Client: The target is a LuxR family transcriptional regulator: MKVILATRNRYLEYGLQQLLKEHSVILAREFFLPENRRYIPDFDESWLIISDGLLGRLMRCMFQGRHFLQLDAELLRDGEQISDAIHNGVWTYNSAARPLTMSEMVVMFGYVYRQSRPCRLASEMGINTKTVNTFLYTGMAKNGLYGVSVRRLVGA

The starting design is a 94-residue minibinder: SRERQFKLLSALIFEVFKQADEEDQEDLIWYGMKLMMGEFTEEDAVETAKVLARVLKKKNPNNPEIMKILKRFDKAKTLEEMIQVLIEAVLAQQ

Predicted complex (target, then binder):
């Protein structure tokens, strides 16, 4: 199991790192960067995501098709609470969904969290802008709208 | 309903995306991301419809059937009317 911290509140981030010293903790703001785009997440990995607000919605989109548990960063007070949630929580796994690639997660994170334009992401990743646009498109499609044609939506 | 309108706009984005040039793709990504993240307003829906119409006009400048359909977009008064015109244009391409 790996832990992702995704919050804009640096005091909360630091406090949660202290509560999670016995875990392998990853800071989303340091992990989903262009230089890490070639990383291959283990598909059998379980992800504990501790997040809030906009980052919480973004993490749910990025981890579509993977095995994860999401906790609200603002509600956690101690390590026992976290341990209870890990053991008694309802984990998410949609086996019908295709997981996003690391490249797709990096461009989504950069576009939404860092508010980087596709051309800047392309320059940082060493790829062309058309490829970044494709990764954003496929990332959105994997989040539940791909494969549904206009004809099917208007037809019975 | 508002939910159905947004679902139709999402499907239109995905059908039209590869026809769009790079600048229009960036606009479609912007609105598609707002839609995916649950931050999509009625104003965003109108702007998305305008981008979709622009892409279809650029792609079909010499198709009189499609351009006649798209001329009705310029006269549309509601989001519902805009979406109906776009649906007709997309289906006429097929």
């Amino acid at each position: 199991m790996k832990v992702i911290l995704a919050t804009r509140n640096r005091y909360l981030e630091y406090g949660l790192q202290q509560l999670l010293k016995e875990h392998s903790v990853i800071l989303a703001r340091e992990f989903f960067l262009p230089e890490n785009r070639r990383y291959i997440p283990d598909f059998d990995e379980s992800w504990l995501i501790i997040s809030d607000g906009l980052l919480g919605r973004l993490m749910r989109c990025m981890f579509q098709g993977r095995h994860f548990l999401q906790l609200d960063a603002e509600l956690l007070r101690d390590g026992e609470q976290i341990s209870d949630a890990i053991h008694n929580g309802v984990w998410t796994y949609n086996s019908a969904a295709r997981p996003l690639t690391m490249s797709e997660m990096v461009v989504m994170f950069g576009y939404v969290y860092r508010q980087s334009r596709p051309c800047r992401l392309a320059s940082e990743m060493g790829i062309n802008t058309k490829t970044v646009n494709t990764f954003l498109y496929t990332g959105m499609a994997k989040n539940g709208l791909y494969g549904v044609s206009v004809r099917r939506l208007v037809g019975a | 309903s508002r939910e159905r309108q947004f679902k139709l706009l999402s499907a239109l984005i995905f059908e039209v995306f590869k026809q769009a040039d790079e600048e229009d793709q960036e606009d479609l990504i912007w609105y598609g991301m707002k839609l995916m993240m649950g931050e999509f307003t009625e104003e965003d829906a109108v702007e998305t419809a305008k981008v979709l119409a622009r892409v279809l006009k650029k792609k079909n400048p010499n198709n009189p059937e499609i351009m006649k359909i798209l001329k009705r977009f310029d006269k549309a008064k509601t989001l519902e009317e805009m979406i109906q015109v776009l649906i007709e244009a997309v289906l006429a391409q097929q």

Where do they meet?

Consultant: The binder's first helix lies along target Tyr137, Val150 and Leu153. Its second covers a largely hydrophobic surface including target Leu58, Met108, Tyr111 and Met140, and its fifth reaches target Arg151 and Val154. All structures and binding outcomes here are computed, not measured. Each round makes swaps in the template, the best binder so far.

Client: What does p.Glu26Arg do to affinity for the target?

Consultant: Reduces it, by prediction. Glu26, in the binder's second helix, rests against target Pro118, whereas arginine only grazes target Tyr111 and Asn133. Binder Gln25 also loses its hydrogen bond to target Asn133. Nearby target Arg117 may repel the new positive charge.

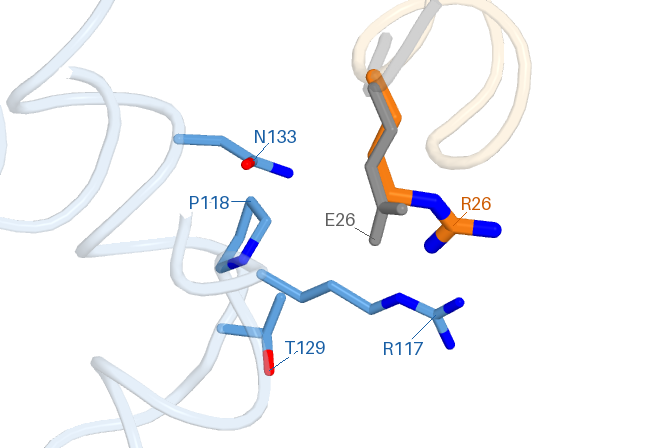
Swap p.Glu26Arg, with the old side chain gray, the new one orange, and target Arg117, Pro118, Thr129 and Asn133 blue. Only one of the repeated predictions is pictured each time, with dashes for its possible hydrogen bonds; the text counts only contacts that most of the models share.

Client: Would p.Leu12Asp tighten or loosen the grip?

Consultant: Loosen it greatly, the predictions say. Leu12, in the binder's first helix, sits against target Val150; with aspartate, no reliable binding arrangement emerges. A charge probably suits that nonpolar contact poorly.

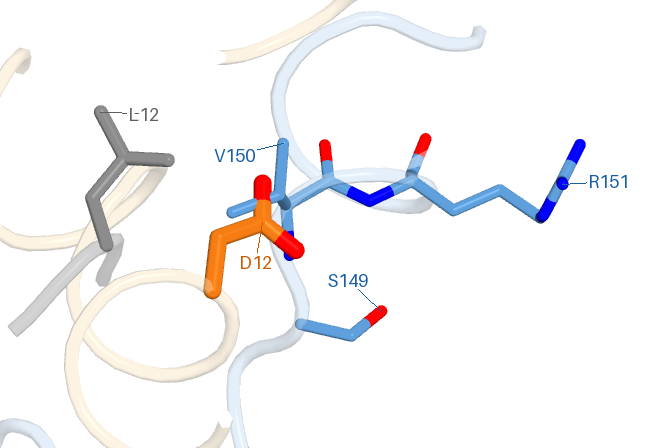
Swap p.Leu12Asp, overlaid on the template's pose, with target Ser149, Val150 and Arg151.

Client: How does p.Phe17Leu with p.Met37Trp alter the interaction?

Consultant: The predicted interaction is sharply diminished. Binder Phe17 normally touches target Asn133 and Tyr137, and binder Met37 meets target Arg57, Leu58 and Val112. The variant cannot be placed with confidence. Tryptophan may be too bulky, but either swap could be responsible.

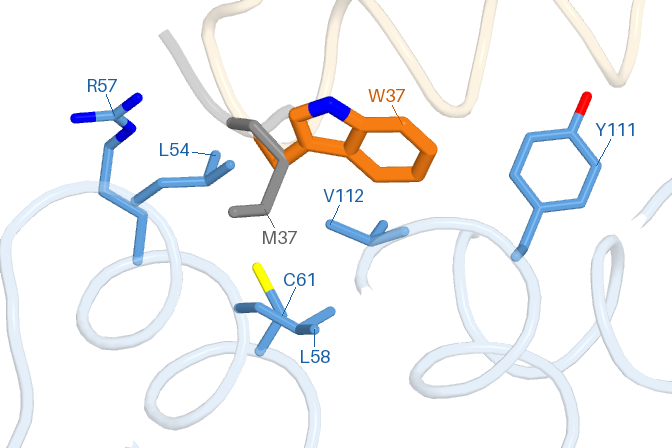
Swap p.Met37Trp, with target Leu54, Arg57, Leu58 and Val112.

Client: For binding, is p.Glu15Leu an upgrade or a downgrade?

Consultant: A predicted downgrade. Glu15, in the binder's first helix, contacts target Ser149 and hydrogen-bonds to the backbone of target Val150. Leucine still touches that valine but cannot form the bond, which probably matters.

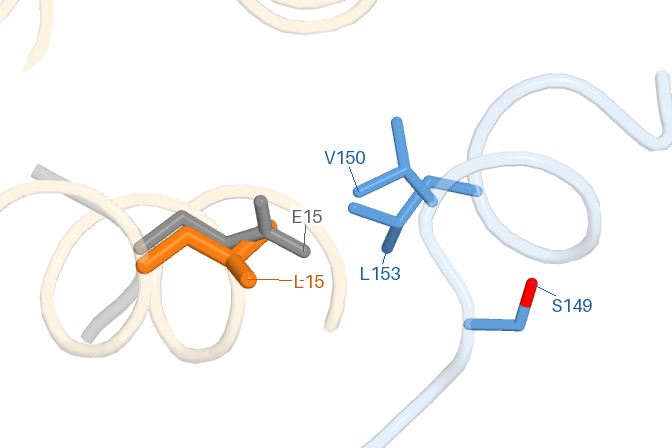
Swap p.Glu15Leu, beside target Ser149, Val150 and Leu153.

Client: What do p.Phe14Val and p.Ile87Met together do to affinity?

Consultant: They reduce the computed affinity. Binder Phe14 nestles among target Tyr137, Met140, Ala141 and Leu145, a patch valine only skims. Binder Met87 keeps isoleucine's contacts with target Val150 and Val154. Valine's short reach is the likelier cause, though neither swap is tested alone.

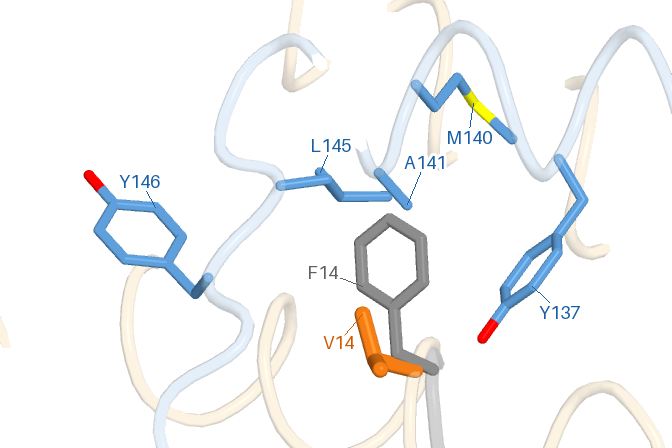
Swap p.Phe14Val, with target Tyr137, Met140, Ala141, Leu145 and Tyr146.

Client: Would p.Lys7Glu plus p.Met33Phe tighten or loosen the grip?

Consultant: Tighten it, as modelled, so both enter the template. Binder position 7 touches target Leu153 either way. In the binder's second helix, Phe33 keeps methionine's contacts with target Met108, Tyr111, Leu136 and Met140 and adds Val112, although binder Trp30 stops packing against target Tyr111. The ring may fill this hydrophobic surface better, but the credit belongs to the pair.

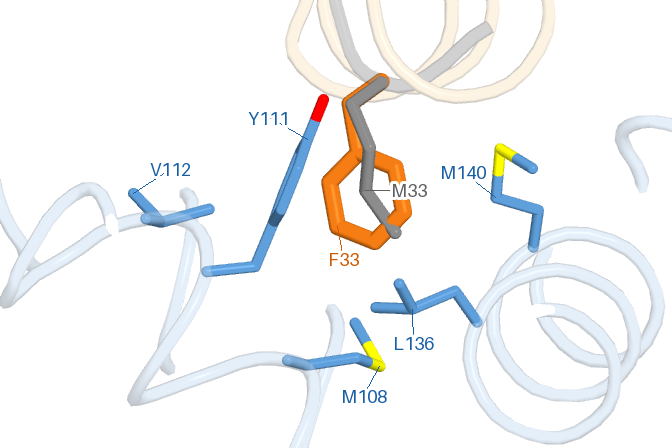
Swap p.Met33Phe, among target Met108, Tyr111, Val112, Leu136 and Met140.

Client: How does p.Ile29His with p.Leu91Tyr alter the interaction?

Consultant: It is predicted to be greatly diminished. Binder His29 keeps isoleucine's contacts with target Tyr111, Asn133 and Leu136, adding Met140 and a hydrogen bond to Asn133's backbone. Binder Tyr91, like leucine, meets target Arg151. However, binder Phe14 loses its backbone hydrogen bond to target Tyr137, and binder Phe17 leaves target Asn133. Perhaps histidine disturbs its neighbors, but the two swaps cannot be separated.

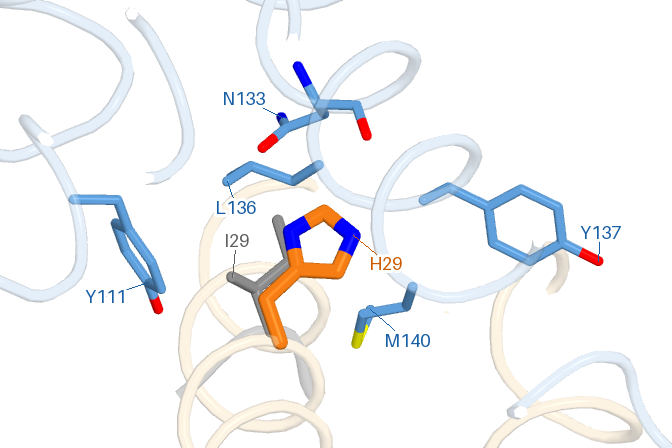
Swap p.Ile29His, with target Tyr111, Asn133, Leu136 and Met140.

Client: Is p.Ala11Met an upgrade or a downgrade?

Consultant: A downgrade in expected binding. Binder Ala11 touches target Val150; methionine reaches target Leu153 instead. Binder Glu7 and Leu8 lose that leucine, and binder Leu12 loses the valine, suggesting that the longer side chain crowds the first helix.

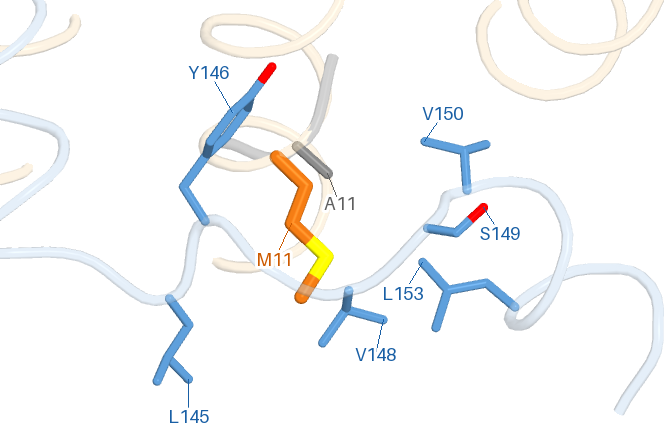
Swap p.Ala11Met, near target Leu145, Val150 and Leu153.

Client: What does p.Met37Asn do to affinity?

Consultant: Reduces it steeply, by prediction. Asparagine still touches target Arg57 but gives up methionine's backbone hydrogen bond to it, along with the contacts to target Leu58 and Val112. It seems too short and polar for this patch.

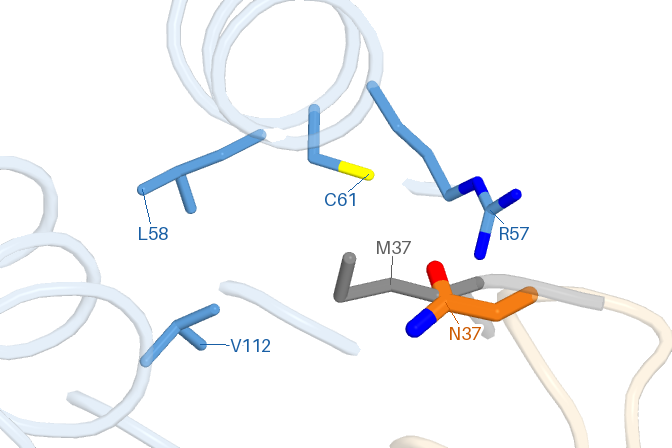
Swap p.Met37Asn, with target Arg57, Leu58, Cys61 and Val112.

Client: Would p.Ile29Tyr plus p.Phe33Ile tighten or loosen the grip?

Consultant: Loosen it considerably, as computed. Binder Tyr29 gains target Tyr137, Met140 and a hydrogen bond to Asn133's backbone, but binder Phe14 and Phe17 suffer the same losses as with histidine. Binder Ile33 no longer reaches target Met108, Leu136 or Met140. Crowding at one position and a gap at the other could both contribute.

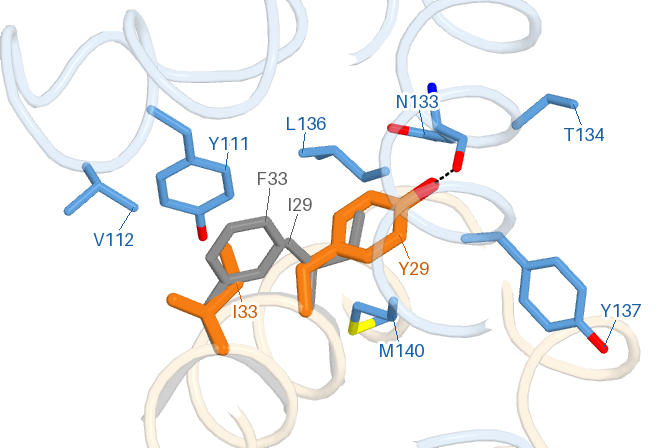
Swaps p.Ile29Tyr and p.Phe33Ile, with target Tyr111, Val112, Asn133, Leu136, Tyr137 and Met140.

Client: How does p.Met37Leu alter the interaction?

Consultant: The modelled interaction is enhanced, and the swap joins the template. Leucine preserves methionine's contacts, including the backbone hydrogen bond, and adds target Leu54. Binder Phe14 and Met36 pick up target Leu145, though Phe14's bond to target Tyr137 goes. Leucine is close to asparagine in size, so its nonpolar character probably counts, while its branching may fit better than methionine's straight chain.

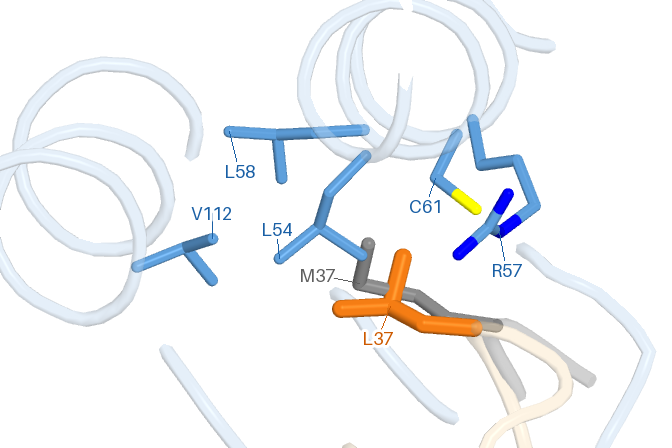
Swap p.Met37Leu, among target Leu54, Arg57, Leu58 and Val112.

Client: Is p.Arg4Lys an upgrade or a downgrade?

Consultant: Neither; a predicted sideways move, so the template keeps Arg4. Both positive side chains hydrogen-bond to the backbone of target Leu153. Binder Glu15 loses its bond to target Val150 without evident cost, so that bond alone may not explain the p.Glu15Leu result.

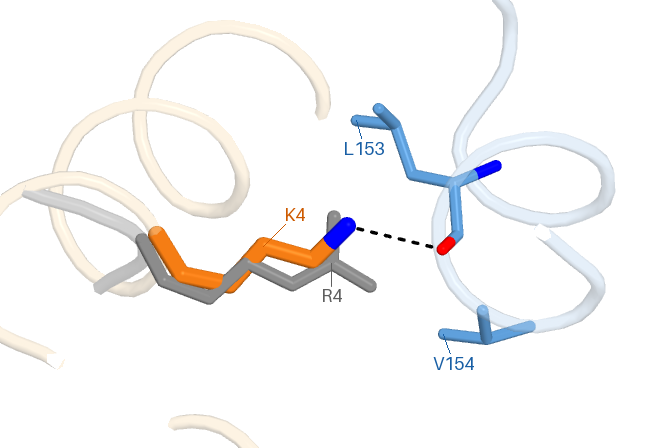
Swap p.Arg4Lys, beside target Leu153 and Val154.

Client: What does p.Met36Val do to affinity?

Consultant: Reduces it sharply, in the predictions. Met36, in the binder's second helix, spans target Cys61, Met108, Met140, Asn143 and Leu145. Valine misses Met108, and binder Leu37 loses target Leu54. Shorter reach and valine's poorer fit in helices may both matter.

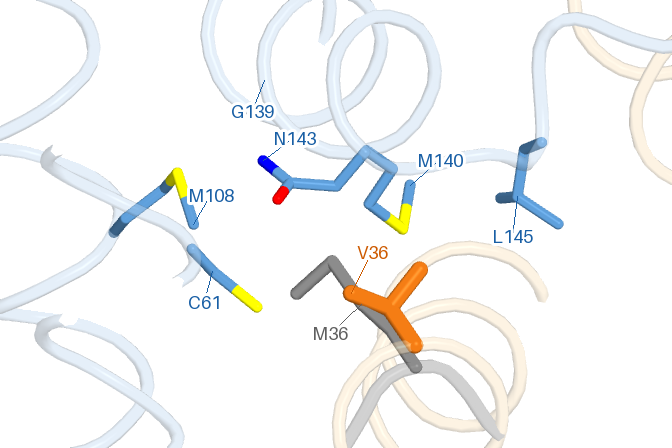
Swap p.Met36Val, with target Cys61, Met108, Met140, Asn143 and Leu145.

Client: Would p.Leu12Arg tighten or loosen the grip?

Consultant: Loosen it, as modelled. Arginine gives up target Val150 and finds no lasting partner. The binder shifts, and its Arg4, Glu7 and Leu8 all leave target Leu153. With aspartate also unfavorable, this position appears to want a nonpolar side chain.

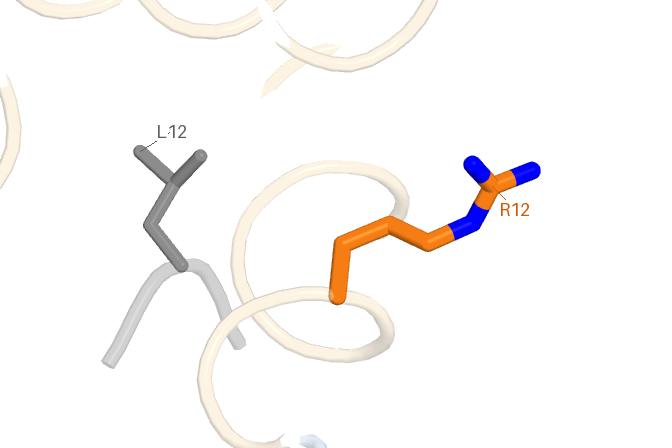
Swap p.Leu12Arg, with the template overlaid on the new pose and no target residue near enough to draw.

Client: How does p.Phe14Met alter the interaction?

Consultant: The computed interaction is enhanced, and Met14 enters the template. It retains phenylalanine's contacts with target Tyr137, Met140, Ala141 and Leu145, adds Tyr146, and restores the backbone hydrogen bond to Tyr137. Methionine plausibly offers the reach valine lacks, with more flexibility than a ring.

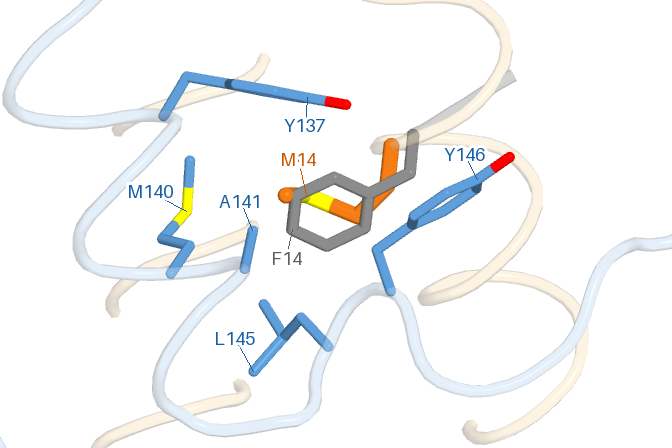
Swap p.Phe14Met, among target Tyr137, Met140, Ala141, Leu145 and Tyr146.

Client: Is p.Leu8Ile with p.Met36Phe an upgrade or a downgrade?

Consultant: A large predicted downgrade. Binder position 8 still touches target Leu153, but binder Phe36 loses methionine's contacts with target Asn143 and Leu145, and binder Ser10 loses its hydrogen bond to that leucine's backbone. The rigid ring may fit poorly, though a cost from isoleucine cannot be excluded.

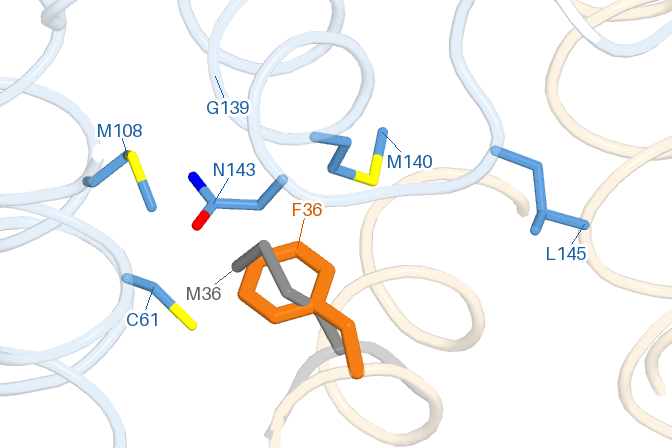
Swap p.Met36Phe, with target Cys61, Met108, Met140, Asn143 and Leu145.

Client: Which design is best overall?

Consultant: The one carrying p.Lys7Glu, p.Phe14Met, p.Met33Phe and p.Met37Leu, with a confidently modelled interface and far better predicted binding than the start: SRERQFELLSALIMEVFKQADEEDQEDLIWYGFKLMLGEFTEEDAVETAKVLARVLKKKNPNNPEIMKILKRFDKAKTLEEMIQVLIEAVLAQQ

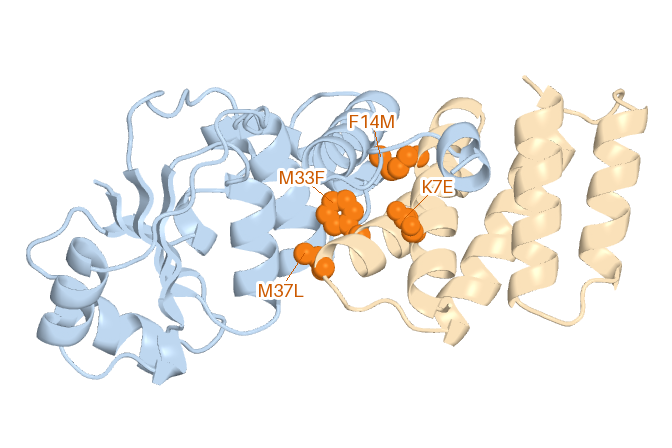
The whole final complex, target pale blue and binder pale orange, with side chains that differ from the start as orange spheres.

Client: What does this target want from a binder?

Consultant: The predictions favor closely fitted hydrophobic side chains on the binder's first two helices: flexible Met14 against target Tyr137 and Tyr146, long Met36 reaching from target Met108 to Leu145, and Leu37 beside target Leu54 and Leu58. Aromatic Phe33 and compact Ile29 also look favorable on the binder, though that evidence comes from paired swaps. Around target Val150, the predictions prefer small Ala11, nonpolar Leu12 and polar Glu15 on the binder, while its position 4 accepts arginine or lysine.

They disfavor charge at binder position 12, arginine at 26, valine at 36, asparagine at 37 and extra bulk at 11. Less certainly, they argue against valine at 14 and rings at 29, 36 and 37, even where a ring adds contacts of its own.